The target is a peroxiredoxin C-terminal domain-containing protein from Acariformes, the mites; peroxiredoxins are enzymes that break down peroxides. The binder is a nanobody, a single antibody domain that reaches its target mainly through three loops, CDR1, CDR2 and CDR3.

Target sequence: MLDANASNTLTVRAVFIIGPEKKVRAVISYPASTGRNFDEILRVVDSLQVTDKKQGLVTPVEWKVGGEYLVKPGCDAPKDARVVPLPSGKEYLKFTKGGD
Starting nanobody: QVQLQESGGGLVQAGSSLRLACAATGSTSSIHLMGWYRQAPGKQRGMVAIIFIDGITDYADSVKGRFTISRDNAKNTVYLQMNSLKPEDTATYYCHALTLPNRGGRYEVNFYWGQGTQVTVSS

The two are predicted to dock like this:
């Protein structure tokens, strides 16, 4: 399980997200004048947990918990994936809710 | 809405270089990729080079090793460095952007095109 971990200094605040293998998976650094957003920390944890379990998926730009995932190019898409045609003819955009 | 402003086209001799630029303005926070397409008379518009928000690139085989796409994230501007130009590279070059606005957990997909800039390579 991924856990958030924060170091508390008066000039810089950082949140370290540590994976179940005790390795740093993400660092979110804040200036001392900016409070942490714990909803954002949990969003990053949720993304990491899903994409660790389903190696062919990523969370796209502006992703929110409960939203669609993007299928990595070259990876098998779920049968129900929503494929968006591109002008290049390439299948870079396949979306899924991640049910399978 | 995203607006794309192209620059850098022109007439050059074979073997020369050109650098195209495309600046994206407007609602740019949801840009997923940008790139360049080209269309010669009587041909279909075809992909030349694209760059994803994470820096991954893809190129048409006909331009690999000669063209390089790059992005200045601070300016939302992409560049196409075109080296060793050939007459076969003559075309109208269009900047392209793809955005993924999120509507309640569902991604919309929007495509944007620049007005085109002419590149002519004389032998």
């Amino acid at each position: 399980m991924l856990d958030a971990n924060a170091s508390n200094t008066l000039t810089v605040r950082a949140v370290f997200i540590i994976g179940p293998e005790k390795k740093v998976r993400a660092v979110i650094s804040y200036p001392a004048s900016t409070g942490r957003n714990f909803d954002e920390i949990l969003r990053v944890v949720d993304s990491l947990q899903v994409t660790d379990k389903k190696q062919g998926l990523v969370t796209p730009v502006e992703w929110k918990v409960g939203g669609e995932y993007l299928v990595k190019p070259g990876c098998d898409a779920p049968k129900d994936a929503r494929v968006v045609p591109l002008p290049s003819g390439k299948e870079y955009l396949k979306f899924t809710k991640g049910g399978d | 809405q995203v607006q794309l402003q192209e620059s850098g086209g022109g007439l050059v001799q074979a073997g020369s270089s050109l650098r195209l630029a495309c600046a994206a303005t407007g609602s740019t926070s949801s840009i997923h990729l940008m790139g360049w397409y080209r269309q010669a008379p009587g041909k279909q518009r075809g992909m030349v080079a694209i760059i994803f928000i994470d820096g991954i690139t893809d190129y048409a085989d006909s331009v690999k090793g000669r063209f390089t796409i790059s992005r200045d994230n601070a300016k939302n501007t992409v560049y196409l460095q075109m080296n060793s130009l050939k007459p076969e590279d003559t075309a109208t070059y269009y900047c392209h952007a793809l955005t993924l606005p999120n509507r309640g957990g569902r991604y919309e997909v929007n495509f944007y095109w620049g007005q085109g800039t002419q590149v002519t390579v004389s032998s």

Numbers run sequentially along each chain. The site on the target combines strand residues Leu70, Arg82, Val84, Leu93 and Phe95 with loop residues including Pro60 to Lys64, Gly67, Glu68, Pro73, Leu86 to Ser88, Lys90, Tyr92 and Lys97. It is a greasy surface edged with charge. In the starting design, binder CDR3 covers most of it, CDR2 lies against target Tyr92 and Lys90, and framework residues touch target Pro87 and Ser88.

Structures and outcomes alike are computed by a structure prediction model that scores the interface; nothing here is measured. The starting design is the first reference, and each variant is compared with the reference of its moment.

What happens when Leu98, in binder CDR3, becomes the slightly smaller valine (L98V)?

Prediction: the variant outperforms the reference in silico by a large margin, so L98V is carried forward. Leu98 packs against target Leu93, whereas Val98 only grazes Leu86 and Leu93. Elsewhere, binder Leu33 now packs on Leu86 and Met47 on Lys90. A smaller side chain may let the neighbors settle closer, though the contacts alone don't account for so large a gain.

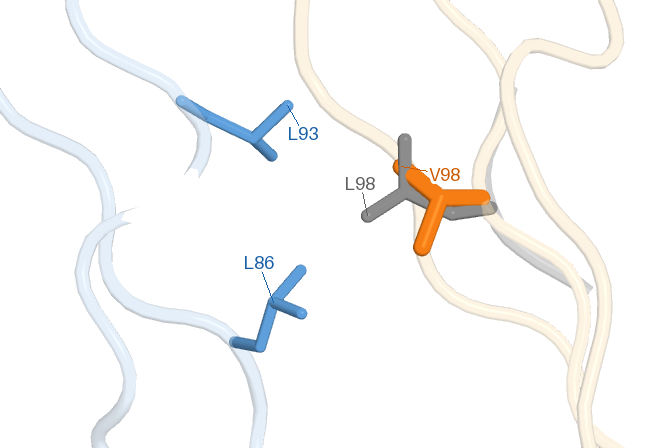
Close-up of L98V, with the old side chain in gray, the new one in orange and target residues Leu86 and Leu93 in blue. The close-ups each come from a single predicted structure, whose polar contacts are dashed; a bond that most other predictions lack is treated as absent in the text.

How does the reference respond to three CDR3 substitutions at once: R106L, Y107D and F111Y?

Prediction: binding is far weaker. In the reference, Arg106 lies against target Arg82, a neighbor of like charge, and Phe111 packs on Pro87. Tyr107 does more: it packs on Pro60, Glu68 and Phe95, its side chain hydrogen-bonds to the backbone of Val61 and Trp63, and its own backbone bonds to Glu68 and Arg82. The variant's modelled pose is too uncertain to read new contacts. Aspartate, small and charged, is probably a poor stand-in for tyrosine's ring, but the three effects can't be separated.

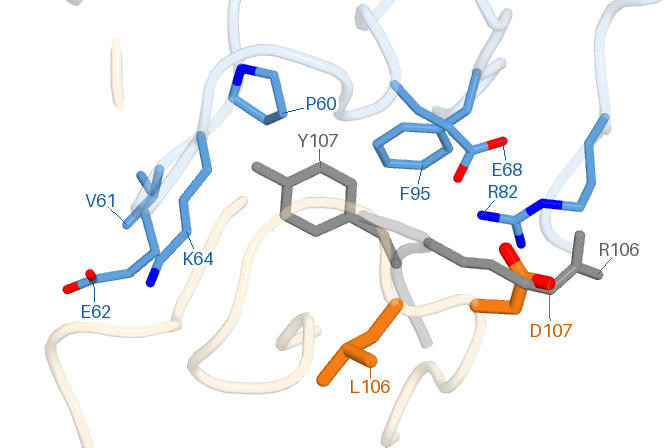
Close-up of R106L and Y107D, with target residues Pro60, Val61, Glu62, Lys64, Glu68, Arg82 and Phe95.

What if S29K in CDR1 is combined with I53M and D58N in CDR2?

Prediction: the combination is strongly damaging. Ser29 only brushes target Val61 and Glu62, and Ile53 packs on Val61. Asp58 forms a salt bridge with Lys90, hydrogen-bonds to Tyr92 and packs against it. Asparagine is nearly the same size but carries no charge, so losing the salt bridge is a likely cost. The variant's pose is not reliable enough to confirm that, or to clear the other two substitutions.

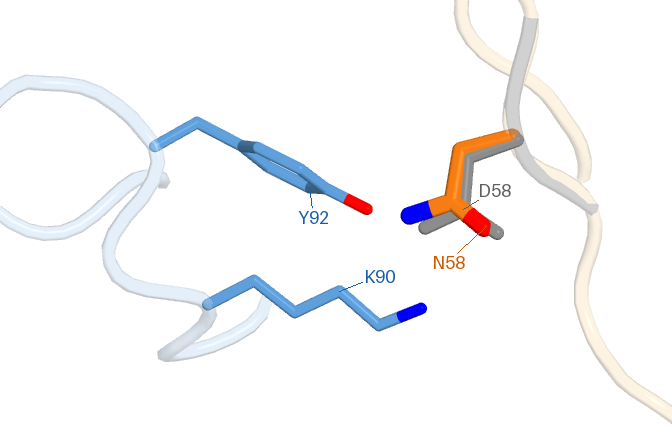
Close-up of D58N, the variant laid onto the earlier design's pose, with target residues Lys90 and Tyr92.

Does D58N fare differently alongside I31L in CDR1 and G105I in CDR3?

Prediction: this variant also underperforms the reference in silico, again by a wide margin. Ile31 has only light contact with target Val61. Asp58 holds Lys90 and Tyr92 as before, and Gly105 shares a backbone-to-backbone hydrogen bond with Glu68. Isoleucine is much bulkier than glycine and may crowd that spot, but with no trustworthy pose the blame can't be divided among the three.

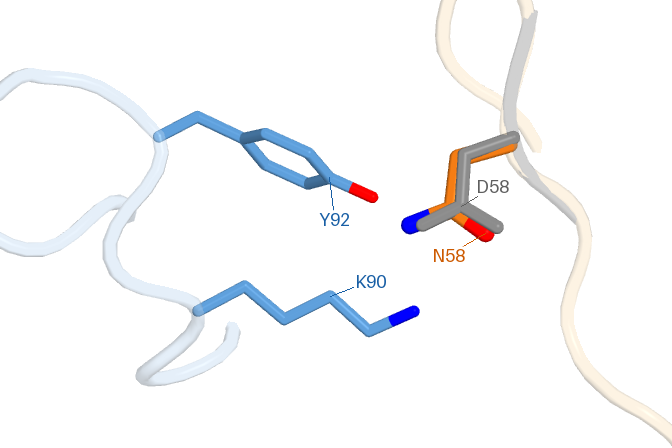
Close-up of D58N, the variant laid onto the earlier design's pose, with target residues Lys90 and Tyr92.

What does a single substitution late in CDR3, F111N, do when a large aromatic ring gives way to a small polar group?

Prediction: binding is essentially unchanged, so the reference stays as it is. Phe111 packs on target Pro87, and Asn111 still does. Binder His32 also gains packing on Leu70, and Phe52 on Pro73. The likely reading is that this position doesn't depend on an aromatic ring.

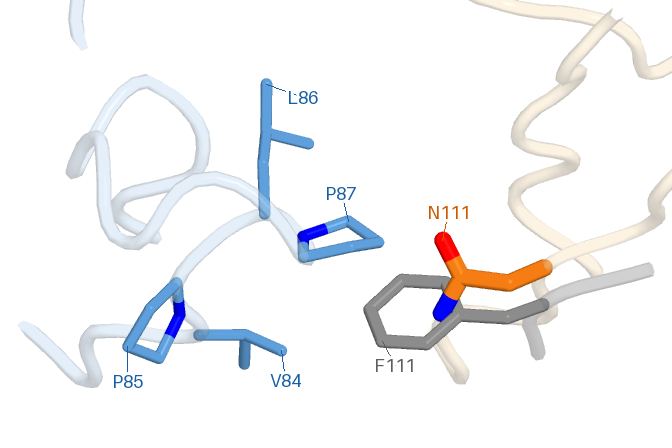
Close-up of F111N, with target residues Val84, Pro85, Leu86 and Pro87.

Now consider three substitutions toward greasy side chains: S30L and I31L in CDR1, with I56M in CDR2. Where do they lead?

Prediction: the variant is advantageous, with plainly improved binding, and all three substitutions join the reference. Leu30 and Leu31 touch the target only lightly, around Val61 and, for Leu30, Glu62. The clearer change is at 56, where isoleucine has no steady contact but methionine packs on Pro73 and Tyr92. Methionine's longer, flexible chain plausibly helps it reach them, though the gain belongs to the trio as tested.

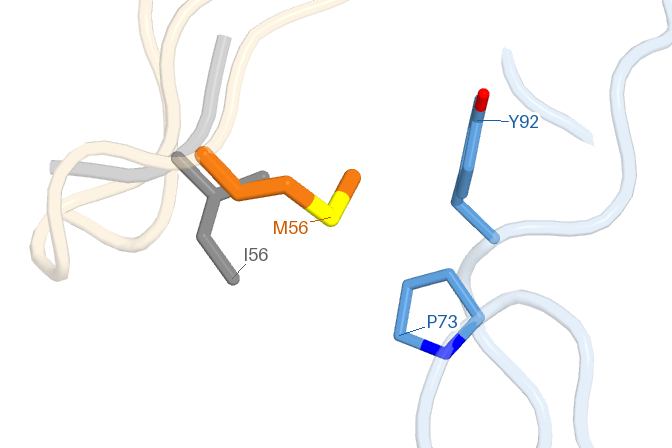
Close-up of I56M, with target residues Pro73 and Tyr92.

What if two positions revert, L31I in CDR1 and V98L in CDR3, while F111N is added?

Prediction: no real change, and the reference is kept. Ile31 loses the light touch on target Val61, Leu98 regains packing on Leu93, and Asn111 keeps Pro87 but gives up Leu86. Framework Tyr37 also loses its hydrogen bond to the backbone of Ser88. Small gains and losses may cancel here.

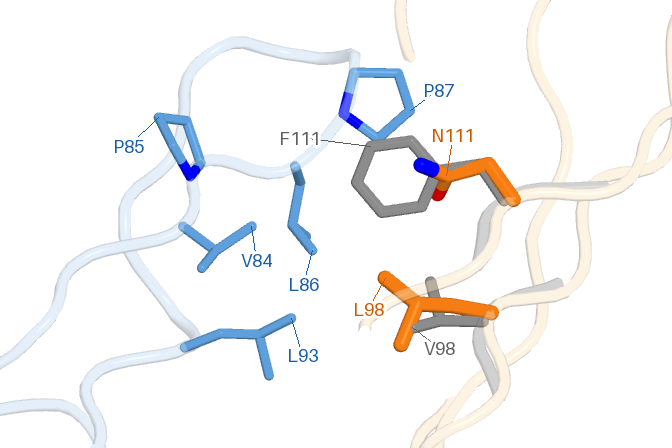
Close-up of V98L and F111N, with target residues Val84, Pro85, Leu86, Pro87 and Leu93.

Suppose V98L and F111N are paired instead with T57I in CDR2. What then?

Prediction: binding is much weaker, and the reference stands. Neither Thr57 nor Ile57 has a steady target contact. Leu98 again packs on Leu93, while Asn111 only skims Pro87. Binder Met47 loses Lys90, and Val109 loses Leu93 and Phe95, although Leu30 gains packing on Glu62. Less greasy contact around Val109 fits a weaker interface, but it doesn't fully explain a drop this large.

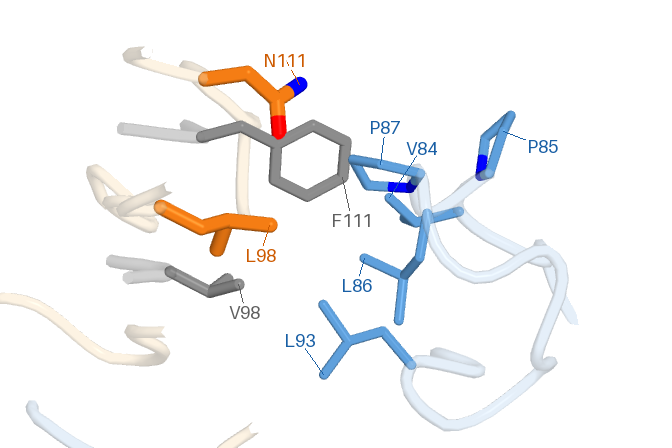
Close-up of V98L and F111N, with target residues Val84, Pro85, Leu86, Pro87 and Leu93.

And if the partner for V98L and F111N is P101V, also in CDR3?

Prediction: the combination is tolerated, with binding about level with the reference, which doesn't change. Position 101 has no steady contact with either residue. Leu98 packs on target Leu93, Asn111 grazes Pro87, and Val109 loses Leu93 and Phe95, just as in the previous variant. Those losses therefore can't by themselves account for that variant's steep drop.

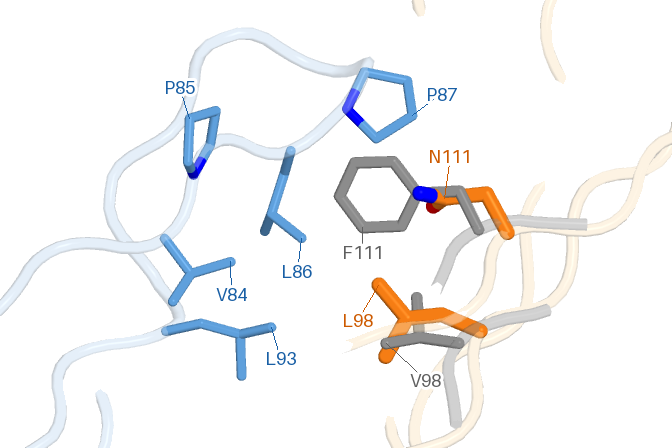
Close-up of V98L and F111N, with target residues Val84, Pro85, Leu86, Pro87 and Leu93.

How does the interface take F52I and D58Q in CDR2 together with Y107N in CDR3?

Prediction: badly; the variant falls far short of the reference in silico. Phe52 packs on target Tyr92, Asp58 pairs with Lys90 and bonds to Tyr92, and Tyr107 anchors CDR3 through packing and several hydrogen bonds. The substitutions remove two aromatic rings and one negative charge, a plausible reason for the loss. No dependable pose shows which matters most.

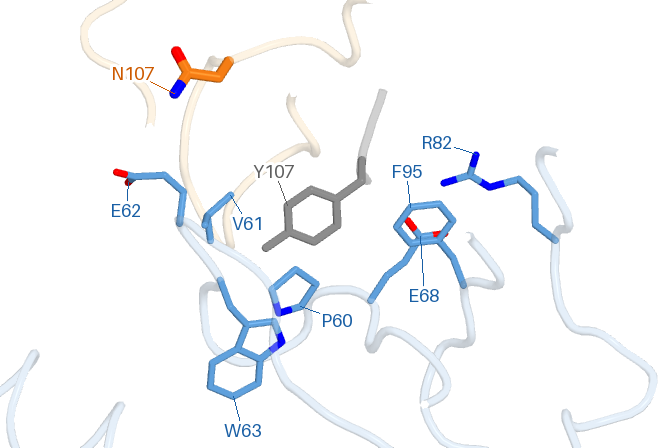
Close-up of Y107N, the variant laid onto the earlier design's pose, with target residues Pro60, Val61, Glu62, Trp63, Glu68, Arg82 and Phe95.

What follows from Y59W in CDR2 with Y107K and F111Y in CDR3?

Prediction: this set is highly damaging. Here the pose can be read. Lys107 keeps its packing on target Pro60 and Phe95, a side-chain bond to the backbone of Val61, and its own backbone bonds to Glu68 and Arg82. It loses the side-chain bonds to the backbone of Pro60 and Trp63. Tyr111 gains a bond to the backbone of Pro85, while Trp59 has no steady contact. Gly105 and Arg106 both lose Glu68. Lysine's lack of an aromatic ring probably contributes, but the three substitutions are not isolated.

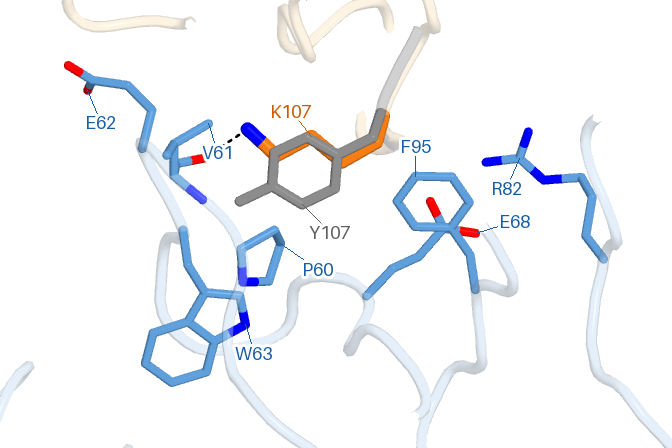
Close-up of Y107K, with target residues Pro60, Val61, Glu62, Trp63, Glu68, Arg82 and Phe95.

What does T57I in CDR2 do on its own?

Prediction: binding is unchanged to any meaningful degree, and the reference remains. Neither threonine nor isoleucine makes a steady contact with the target here, which fits the flat result.

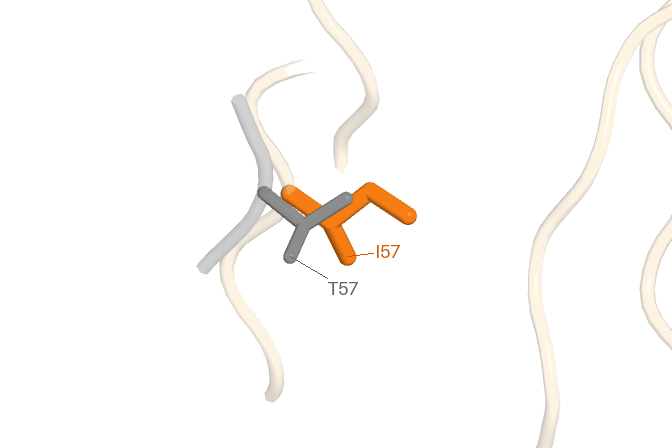
Close-up of T57I, where no target residue is close enough to be drawn.

What is the effect of D58Q in CDR2 with N102K and F111V in CDR3?

Prediction: binding is sharply reduced. Asp58 makes its usual contacts with target Lys90 and Tyr92, the side chain of Asn102 hydrogen-bonds to the backbone of Glu62, and Phe111 packs on Leu86 and Pro87. Glutamine is longer than aspartate and uncharged, so it can't restore the salt bridge; that is one likely cost among three. The pose is too unsure to say more.

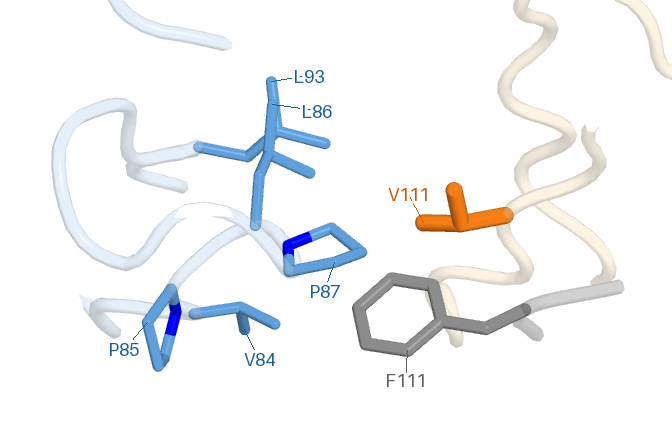
Close-up of F111V, with target residues Val84, Pro85, Leu86, Pro87 and Leu93.

With Val98 left in place, what do T57I, P101V and F111N do together?

Prediction: the variant outperforms the reference in silico by a clear margin, and all three substitutions are carried forward. The contacts offer little explanation: positions 57 and 101 still have no steady contact, and Asn111 keeps target Pro87 while losing Leu86. T57I alone changes nothing in this same reference, and F111N alone is neutral in an earlier one. P101V is never tested alone, so the gain belongs to the combination.

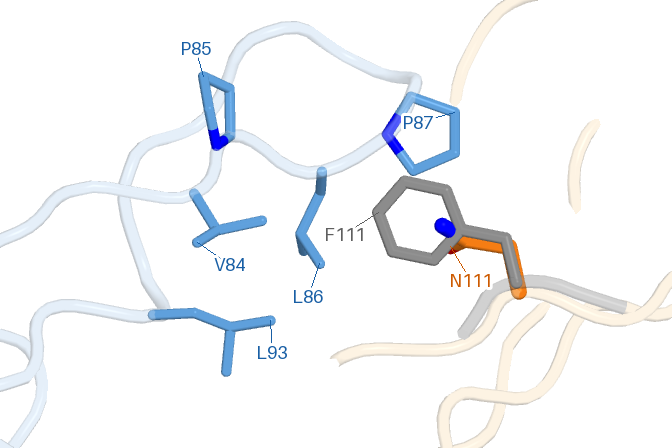
Close-up of F111N, with target residues Val84, Pro85, Leu86, Pro87 and Leu93.

Can the reference absorb I50L in CDR2 with G105A and Y107R in CDR3?

Prediction: not without a cost; binding is plainly weaker. Leu50 still packs on target Tyr92, and Ala105 keeps the backbone bond to Glu68. Arg107 retains Pro60, Phe95, the backbone of Val61 and its own backbone bonds, but loses the side-chain bond to the backbone of Trp63. That loss is the most visible candidate, though not a proven cause.

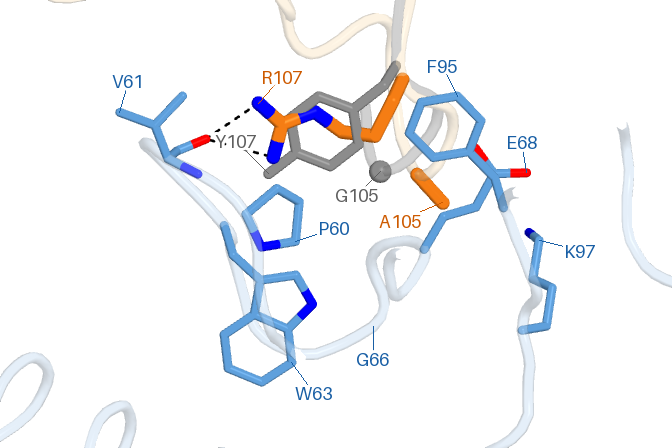
Close-up of G105A and Y107R, with target residues Pro60, Val61, Trp63, Gly66, Glu68, Phe95 and Lys97.

What about F52W in CDR2 with V98L and R106Y in CDR3?

Prediction: the variant underperforms the reference in silico to a plain degree. Trp52 keeps target Tyr92 but loses Pro73, and binder Met56 loses Tyr92. Leu98 packs on Leu93. Tyr106 gains a hydrogen bond to Arg82, removing a like-charge neighbor, yet gives up packing on Glu68. Relieving that repulsion evidently doesn't make up for the changes as a whole.

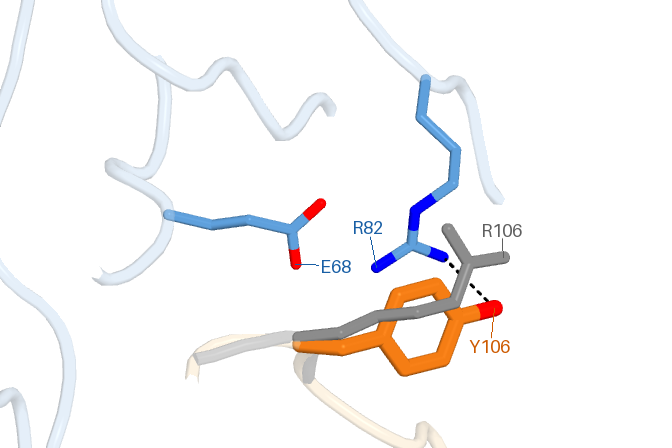
Close-up of R106Y, with target residues Glu68 and Arg82.

How do I50Y in CDR2 and G105T and V109N in CDR3 act together?

Prediction: they are severely damaging. Tyr50 keeps target Tyr92 and adds Leu86, but Thr105 exchanges the backbone bond to Glu68 for one to Lys97. Asn109 keeps only Leu93, where Val109 also packs on Val84 and Phe95, and Met56 loses Tyr92. A polar side chain is likely a poor match for that greasy patch, though its share of the loss is unknown.

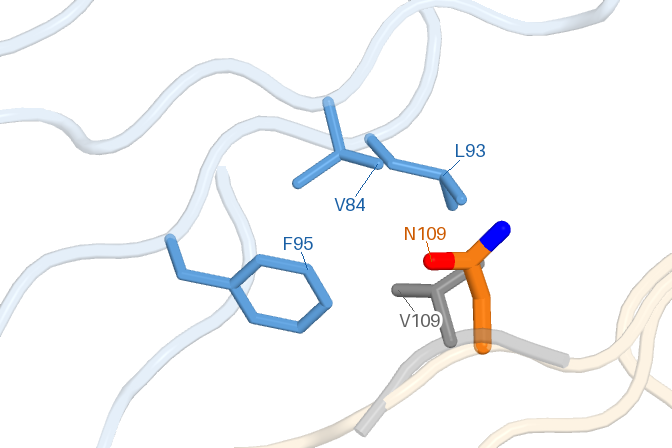
Close-up of V109N, with target residues Val84, Leu93 and Phe95.

Finally, what do L33I in CDR1 and G105N and N111L in CDR3 bring?

Prediction: binding is weaker, and the reference is kept. Ile33 only brushes target Leu86, where Leu33 packs firmly. Asn105 loses the backbone bond to Glu68, and Leu111 still packs on Pro87. Met47 also loses Lys90, and Arg106 loses Glu68. The thinner contact across several positions fits the result, without singling out one substitution.

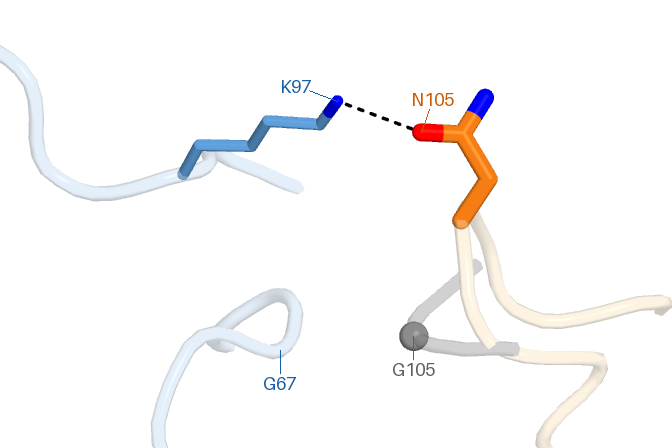
Close-up of G105N, with target residues Gly67 and Lys97.

The overall best is the variant that adds T57I, P101V and F111N to L98V, S30L, I31L and I56M. Its predicted binding is far stronger than that of the starting design.

Final nanobody: QVQLQESGGGLVQAGSSLRLACAATGSTSLLHLMGWYRQAPGKQRGMVAIIFIDGMIDYADSVKGRFTISRDNAKNTVYLQMNSLKPEDTATYYCHAVTLVNRGGRYEVNNYWGQGTQVTVSS

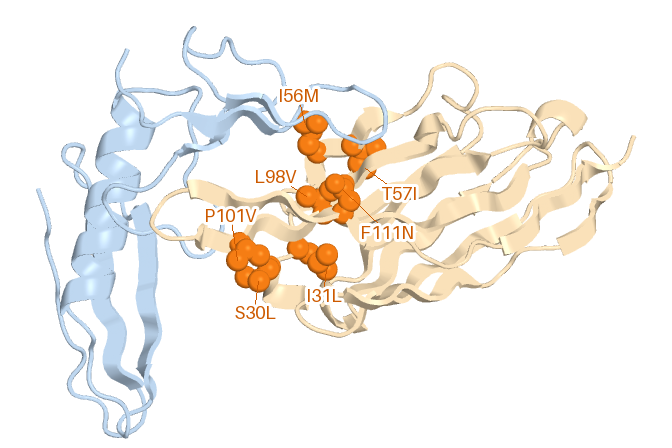
The whole final complex, with the target in pale blue, the binder in pale orange and the side chains that differ from the start as orange spheres.

What does this target want from a binder? The predictions favor a negative charge at binder position 58, facing target Lys90 and Tyr92: every variant with asparagine or glutamine there is much weaker, though always alongside other substitutions. They favor tyrosine at 107, which combines an aromatic ring with hydrogen bonds to the target's loop backbone; aspartate, asparagine, lysine and arginine all appear only in weaker combinations. Glycine at 105 is the safer choice, since isoleucine, alanine, threonine and asparagine likewise occur only in losing sets, even when the bond to Glu68 survives.

Greasy side chains suit 33, 50, 52, 56 and 109, which lie against Leu86, Tyr92, Pro73 and the Val84, Leu93 and Phe95 patch. Valine at 98 has the clearest support, with a large gain on its own, and variants that restore leucine never beat the reference. Position 111 needs no aromatic ring, as asparagine is tolerated there alone. What to avoid, with the doubt that combined substitutions leave, is losing the charge at 58, replacing Tyr107, or placing a polar group at 109.